# Designing an antibody Fv against a Spirochaetia DUF5655 domain-containing protein

Target, the DUF5655 domain-containing protein: MDIQTFFASFPESYKIYLVVNEVIDALGPSVVQITTSQIRYTASHHFAYLWIPGRYQKGRVAPLVLSIPLPYVDATVEWKEVVEVSPKVFMHHKELWTSSDLDHRLVHILRSSYAQ

Starting Fv, numbered sequentially along each chain: VH: DVQLQESGPSLVKPSQTLSLTCSVTGDSSNLPRWSWIRKFPGNRLEYMGYVIGDHLPFYNPSLKSRISITRDTSKNQYYLDLNSVTTEDTATYYCANGPLDYWGQGTLVTVSA VL: DIVLTQSPATLSVTPGNSVSLSCRASQSVSIALHWYQQKSHESPRLLIKYASELESGIPSRFRGRGRGTRFRLSINSVETEDFGMYFCQQRFSLHYTFGGGTKLEIK

This is the structural model for those sequences.
Amino acid sequence: MDIQTFFASFPESYKIYLVVNEVIDALGPSVVQITTSQIRYTASHHFAYLWIPGRYQKGRVAPLVLSIPLPYVDATVEWKEVVEVSPKVFMHHKELWTSSDLDHRLVHILRSSYAQ
Amino acid sequence: DVQLQESGPSLVKPSQTLSLTCSVTGDSSNLPRWSWIRKFPGNRLEYMGYVIGDHLPFYNPSLKSRISITRDTSKNQYYLDLNSVTTEDTATYYCANGPLDYWGQGTLVTVSA
Amino acid sequence: DIVLTQSPATLSVTPGNSVSLSCRASQSVSIALHWYQQKSHESPRLLIKYASELESGIPSRFRGRGRGTRFRLSINSVETEDFGMYFCQQRFSLHYTFGGGTKLEIK
Repeated sequence: MDIQTFFASFPESYKIYLVVNEVIDALGPSVVQITTSQIRYTASHHFAYLWIPGRYQKGRVAPLVLSIPLPYVDATVEWKEVVEVSPKVFMHHKELWTSSDLDHRLVHILRSSYAQ
Repeated sequence: DVQLQESGPSLVKPSQTLSLTCSVTGDSSNLPRWSWIRKFPGNRLEYMGYVIGDHLPFYNPSLKSRISITRDTSKNQYYLDLNSVTTEDTATYYCANGPLDYWGQGTLVTVSA
Repeated sequence: DIVLTQSPATLSVTPGNSVSLSCRASQSVSIALHWYQQKSHESPRLLIKYASELESGIPSRFRGRGRGTRFRLSINSVETEDFGMYFCQQRFSLHYTFGGGTKLEIK
């Protein structure tokens, strides 16, 4: 599956994705895997995920969610949810309603995950 | 195909703000990251910083709070403001895209009294 | 800041011979090291990205290699069009830096 197909019915999600993807590109090299449900970014480990809530839910939902695994619980960003998905792996979910929701604090967290 | 062109003053006095514009033509809708680079006399390059989207600048720490890089998407223009310039800011200034595969031709800015 | 040290500062070569340029980083940059060429009165041109990936349109006589702190740019059988400045750049940190450059000139 390619990026155009993933966002075909979700143009507002695509606009936010462009900014997120440029930030991730600025971090360094990574491998991108795209399924029907998500985009996964991998370097030394899987460090970021993008998915579209509107694909599965109706009503007013965020156009895009950025999910970041960390070995700790971050308290610096206002997360939608933080879930321990396995021992010492905490998945941090951030709703992105606009590209402005990706701020410098969130970029720092992305870089922390990338560097693990 | 993308083309970049720097514009602004060629001479600025010490203590003033250097303000430059990068005008982008061609298909740039999928290129949300734009950079400013300068080359000093003696051929040393310095990456000044870049902006992602309208709101995520990343600046060279040596420029501290003197630098501002902004974007006007309605005009397809990117701006550099460098405050409190000295003669050490004399350089050729380039704008470029994020991957640095498209560069402007450069504009020489001289800072002198 | 991550400091990139390029050597030699100047390299004189007869066209047809091969050369190798060095870039040393003050700390590991993994493979996030890129090479640029700048000829007189021109803007810099990207040659190699991520240590070894040749940019589209760049002749195959250019080759990059390295990882961590030590990187090299090789030019097999230098042509007259290759003379100019060569810079390395790191993108490992969000505060990108350039090396001081190597001038490639005709012997």

All structures and outcomes here are computed predictions, untested by experiment.

## The CDR-H2 patch

Round 1 compares heavy-chain H55Q with the starting design, the initial reference. With this edit installed, the Fv is predicted to be a far inferior binder. Heavy-chain H55 hydrogen-bonds to the backbone of target S99 and L102 and rests against S99 and S100. With glutamine, no reliable complex emerges. Glutamine can also form hydrogen bonds, so the ring's shape probably matters.

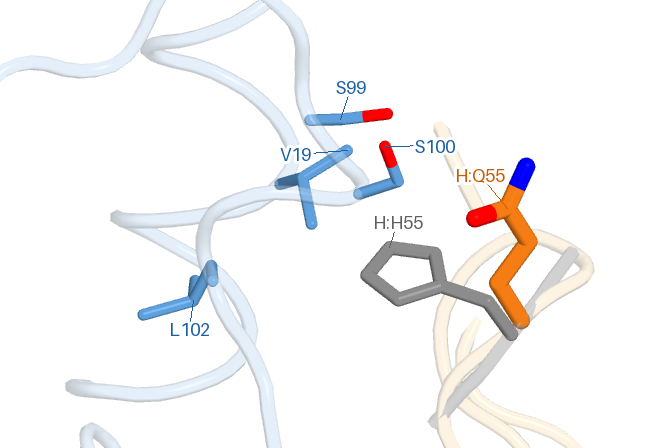
Heavy-chain H55Q, with the old side chain gray, the new one orange and target V19, S99, S100 and L102 blue. In every panel, a dashed line is a polar contact in that particular model; the text goes by what most predictions agree on, which may be fewer bonds.

Under round 2's heavy-chain L56V, interaction with the target is predicted to be strongly disfavoured. The leucine lies against target L102, D103, H104 and V107, whereas the variant cannot be placed with confidence. Valine is shorter and branches closer to the backbone, so it may fail to fill this patch.

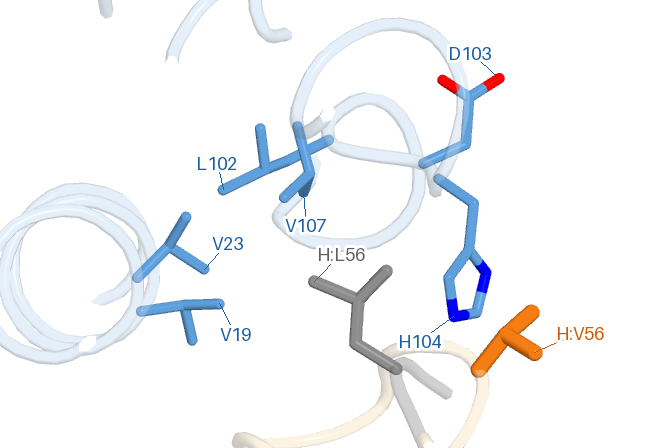
Heavy-chain L56V, overlaid on the reference pose, near target L102, D103, H104 and V107.

## CDR-L3 and CDR-H1 along the target helix

If light-chain L94I is introduced, in round 3, predicted binding stays about the same, and the reference is unchanged. Leucine touches target A26 and R111, while isoleucine keeps only R111. A different hydrophobic side chain of equal size seems tolerable here.

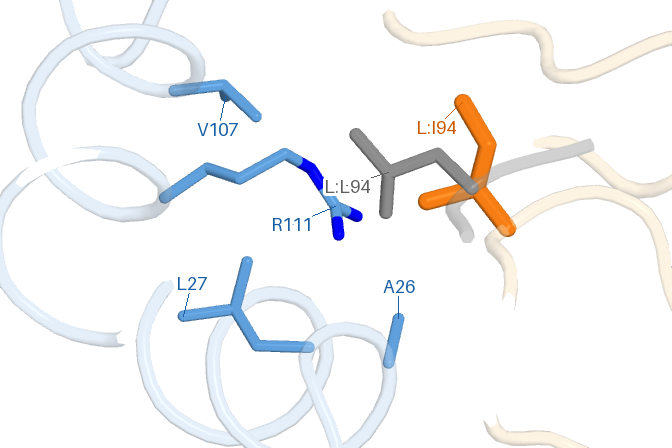
Light-chain L94I beside target A26, L27, V107 and R111.

Introduced together in round 4, heavy-chain P32L/light-chain H95E are a predicted improvement for binding, and both enter the reference. Heavy-chain P32 contacts target L18 and E22; leucine keeps these and adds V19, plausibly covering more of the helix's hydrophobic surface. Light-chain position 95 has no lasting target contact before or after. The contacts point toward the leucine, but neither edit is tested alone, so neither can take the credit.

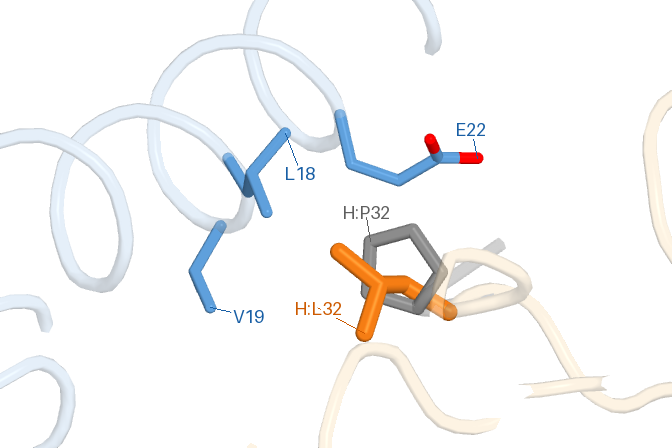
Heavy-chain P32L beside target L18, V19 and E22.

With light-chain S93G installed in round 5, the Fv is modelled as a superior binder and becomes the reference. Serine only grazes target R111, whereas glycine makes a backbone-to-backbone hydrogen bond with target L27. Light-chain A32 and F92 also come against target P29, and light-chain Y50 gains a hydrogen bond to target D25. Glycine's small size and backbone freedom probably let CDR-L3 settle closer to the end of the helix.

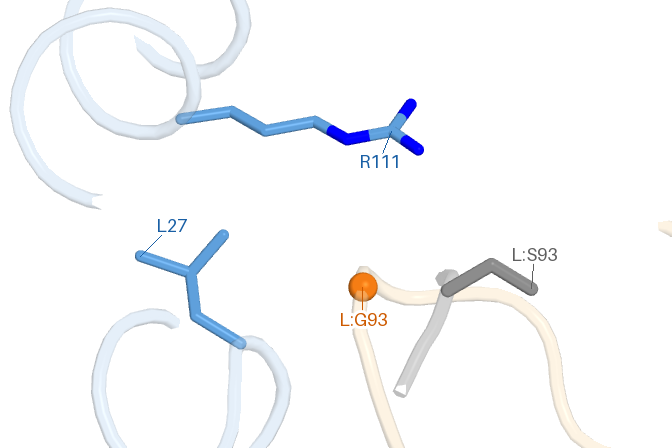
Light-chain S93G beside target L27 and R111.

## Polar and hydrophobic contacts across both chains

Under round 6's heavy-chain R33N/H55S, the modelled interaction is heavily disfavoured. In the reference, heavy-chain R33 forms salt bridges with target E22 and D25, hydrogen-bonds to the E22 backbone and leans on E22 and A26. Heavy-chain H55 still holds the backbone of target S99 and L102. The variant has no dependable placement. Both replacements are shorter, and asparagine lacks the positive charge, but this round cannot divide the blame.

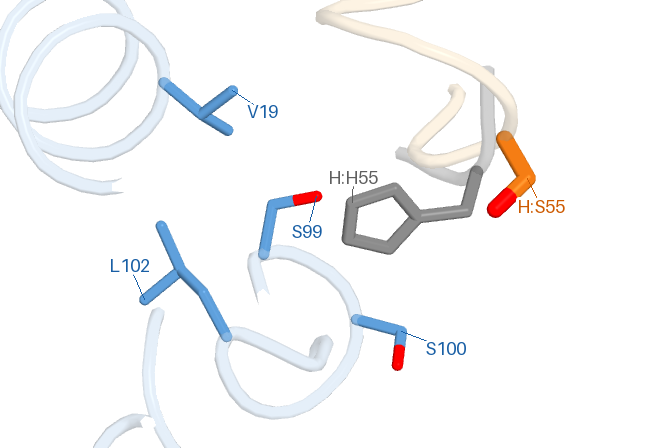
Heavy-chain H55S beside target V19, S99, S100 and L102.

If light-chain L94A is introduced, in round 7, binding is expected to weaken sharply. By now light-chain L94 sits against target A26 and L27, and its backbone hydrogen-bonds to that of A26. Alanine could in principle keep that bond, yet the complex becomes uncertain. Given the earlier tolerance of isoleucine, this position appears to need hydrophobic bulk.

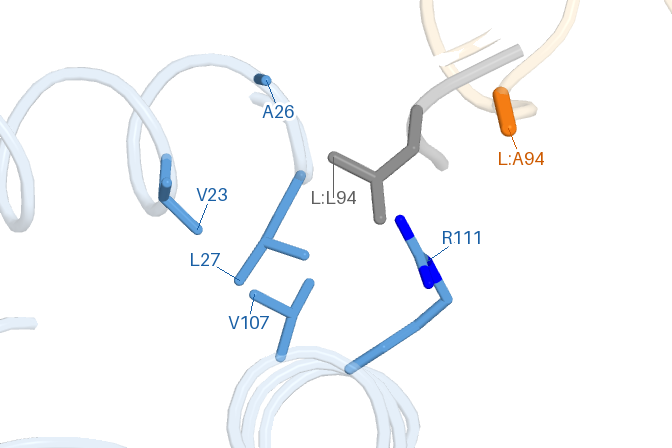
Light-chain L94A among target V23, A26, L27, V107 and R111.

Introduced in round 8, heavy-chain L56V/light-chain F92L are a large setback for predicted binding. In the reference, heavy-chain L56 covers target L102, D103, H104 and V107, and light-chain F92 meets target P29 and Y114. No convincing arrangement is found for the variant. L56V was very damaging alone in round 2 and could explain this result, leaving the effect of F92L unknown.

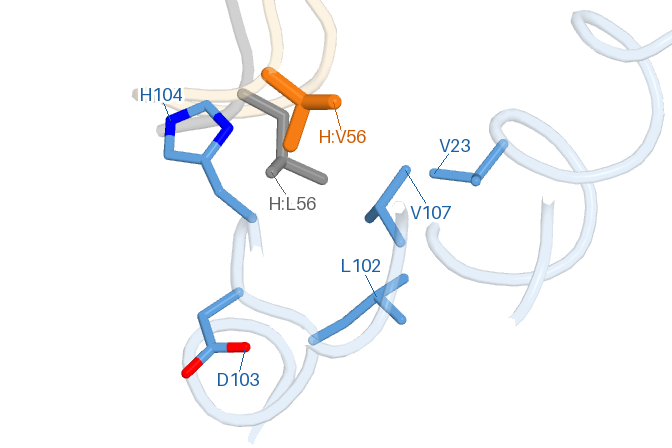
Heavy-chain L56V among target V23, L102, D103, H104 and V107.

With heavy-chain R33H installed in round 9, the Fv is computed to be a much poorer binder. The arginine's salt bridges to target E22 and D25 disappear, and histidine finds no persistent contact in their place. Light-chain Y96 also loses its contact with target A26. Histidine is shorter and mostly uncharged at neutral pH, which likely makes it a poor partner for this acidic stretch.

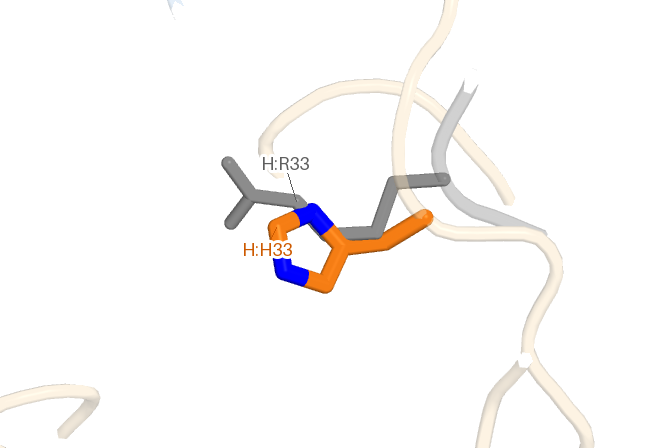
Heavy-chain R33H, with the reference binder overlaid on the new pose and no target residue near enough to draw.

## CDR-L3 at the end of the helix

Under round 10's light-chain G93F, interaction with the target is predicted to be strongly disfavoured. The phenylalanine and neighbouring light-chain L94 both pick up contact with target R111, but the backbone hydrogen bond to target L27 is gone. So are the other gains of round 5: light-chain A32 and F92 against target P29, and the bond from light-chain Y50 to target D25. With glycine outperforming both serine and phenylalanine, a side chain here seems to obstruct the loop's close approach.

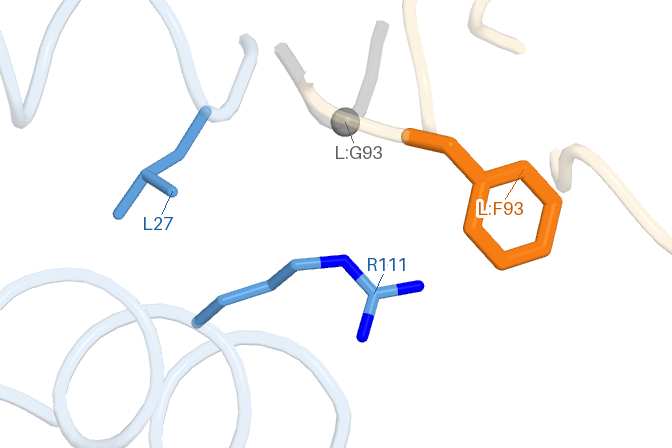
Light-chain G93F beside target L27 and R111.

If light-chain F92Y is introduced, in round 11, predicted binding improves, and the edit joins the reference. Phenylalanine touches target P29 and Y114, while tyrosine retains only Y114. The backbone hydrogen bond between light-chain L94 and target A26 is also lost. Tyrosine keeps the aromatic ring and adds a hydroxyl, but the contacts do not explain the gain.

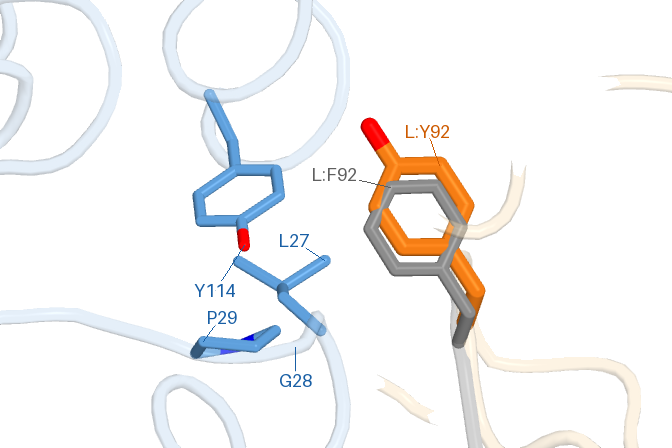
Light-chain F92Y beside target L27, G28, P29 and Y114.

## Around the heavy-chain contacts with the helix

Introduced in round 12, heavy-chain R33Y is a major setback for modelled binding. Arginine pairs with target E22 and D25 and lies against A26, whereas tyrosine leaves the Fv without a credible position on the target. Tyrosine is large and can donate a hydrogen bond, but it is uncharged. Together with R33H, this suggests a need for positive charge on a long, flexible side chain.

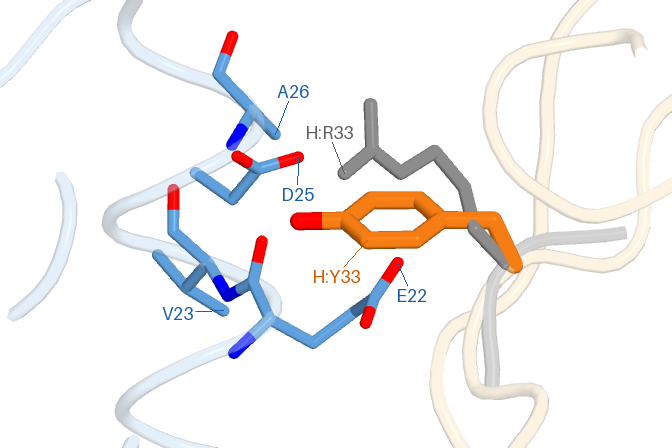
Heavy-chain R33Y, overlaid on the reference pose, near target E22, V23, D25 and A26.

With heavy-chain L31I installed in round 13, the Fv is predicted to be a roughly equivalent binder, and the edit is not kept. Neither side chain engages the target consistently, which may be why the swap matters little. The backbone bond from light-chain L94 to target A26 returns without evident benefit.

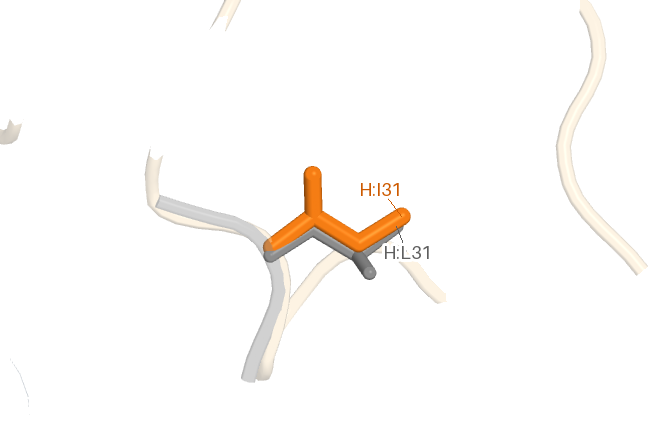
Heavy-chain L31I, with no target residue close enough to show.

Under round 14's heavy-chain L32R/light-chain Y92I, the computed interaction is greatly disfavoured. In the reference, the leucine covers target L18, V19 and E22, and the tyrosine meets target Y114. The variant sits differently on the target: arginine forms a salt bridge with target E84, and isoleucine merely brushes target T35 and S37. Placing a charge at a partly hydrophobic contact, removing the aromatic ring, or both may cause the shift.

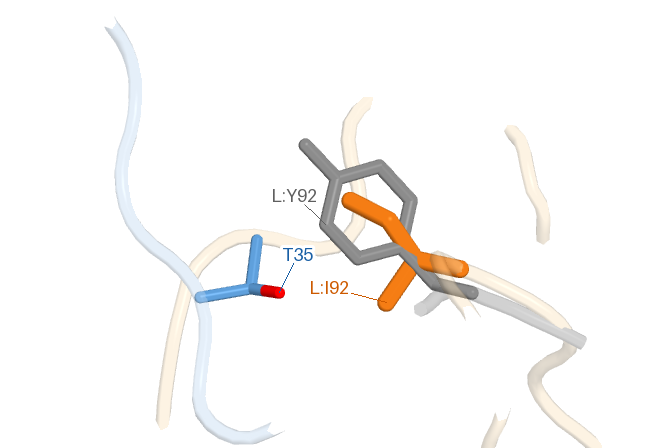
Light-chain Y92I near target T35, with the reference binder overlaid on the new pose.

If heavy-chain I52L is introduced, in round 15, binding is predicted to weaken greatly. Isoleucine fits against target E22 and V23, while leucine yields no trustworthy complex. The two are alike in size and hydrophobicity, so the position of the branch probably matters, either for this contact or for the shape of CDR-H2.

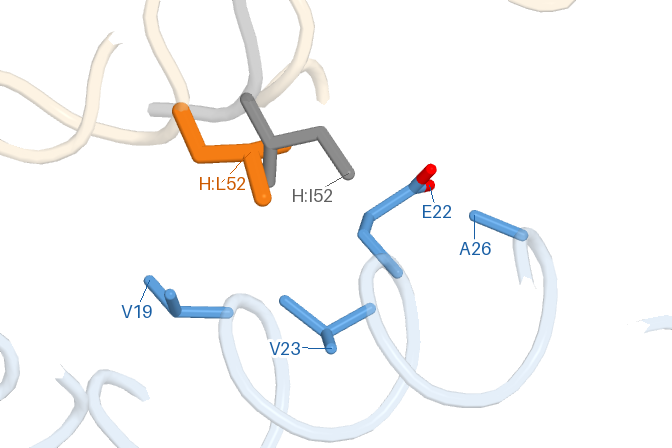
Heavy-chain I52L beside target V19, E22, V23 and A26.

## The whole interface

The best design is the reference from round 11, carrying heavy-chain P32L and light-chain F92Y/S93G/H95E. It is predicted to bind far better than the starting Fv, and its interface is modelled with confidence.

Final sequence: VH: DVQLQESGPSLVKPSQTLSLTCSVTGDSSNLLRWSWIRKFPGNRLEYMGYVIGDHLPFYNPSLKSRISITRDTSKNQYYLDLNSVTTEDTATYYCANGPLDYWGQGTLVTVSA VL: DIVLTQSPATLSVTPGNSVSLSCRASQSVSIALHWYQQKSHESPRLLIKYASELESGIPSRFRGRGRGTRFRLSINSVETEDFGMYFCQQRYGLEYTFGGGTKLEIK

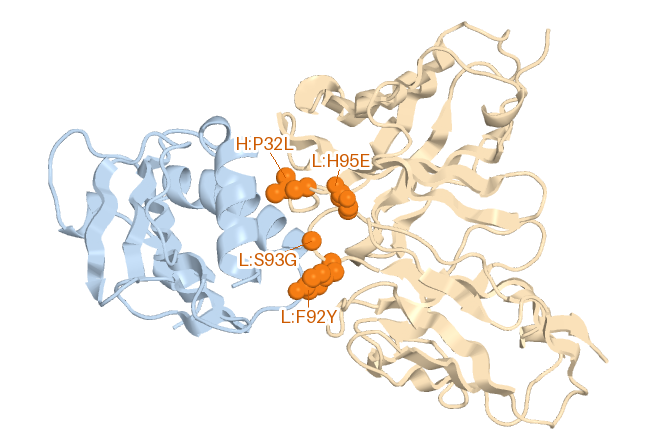
The final complex, with the target pale blue, the binder pale orange and side chains that differ from the start as orange spheres.

Along the target helix from L18 to L27, the predictions favour heavy-chain R33 opposite the acidic E22 and D25, with the β-branched heavy-chain I52 against E22 and V23. Hydrophobic heavy-chain L32 covers target L18 and V19, though its benefit is seen only together with light-chain E95. On the neighbouring patch, they favour heavy-chain H55 for bonding to the target backbone and the full length of heavy-chain L56, with heavy-chain P57 and F58 alongside at target H104.

In the light chain, the predictions favour tyrosine at 92 against target Y114, glycine at 93 for backbone pairing with target L27, and a bulky aliphatic residue at 94. They argue against removing the charge at heavy-chain 33, adding bulk at light-chain 93 or trimming light-chain 94 to alanine. Even conservative-looking swaps at heavy-chain 52, 55 and 56 carry a large predicted cost.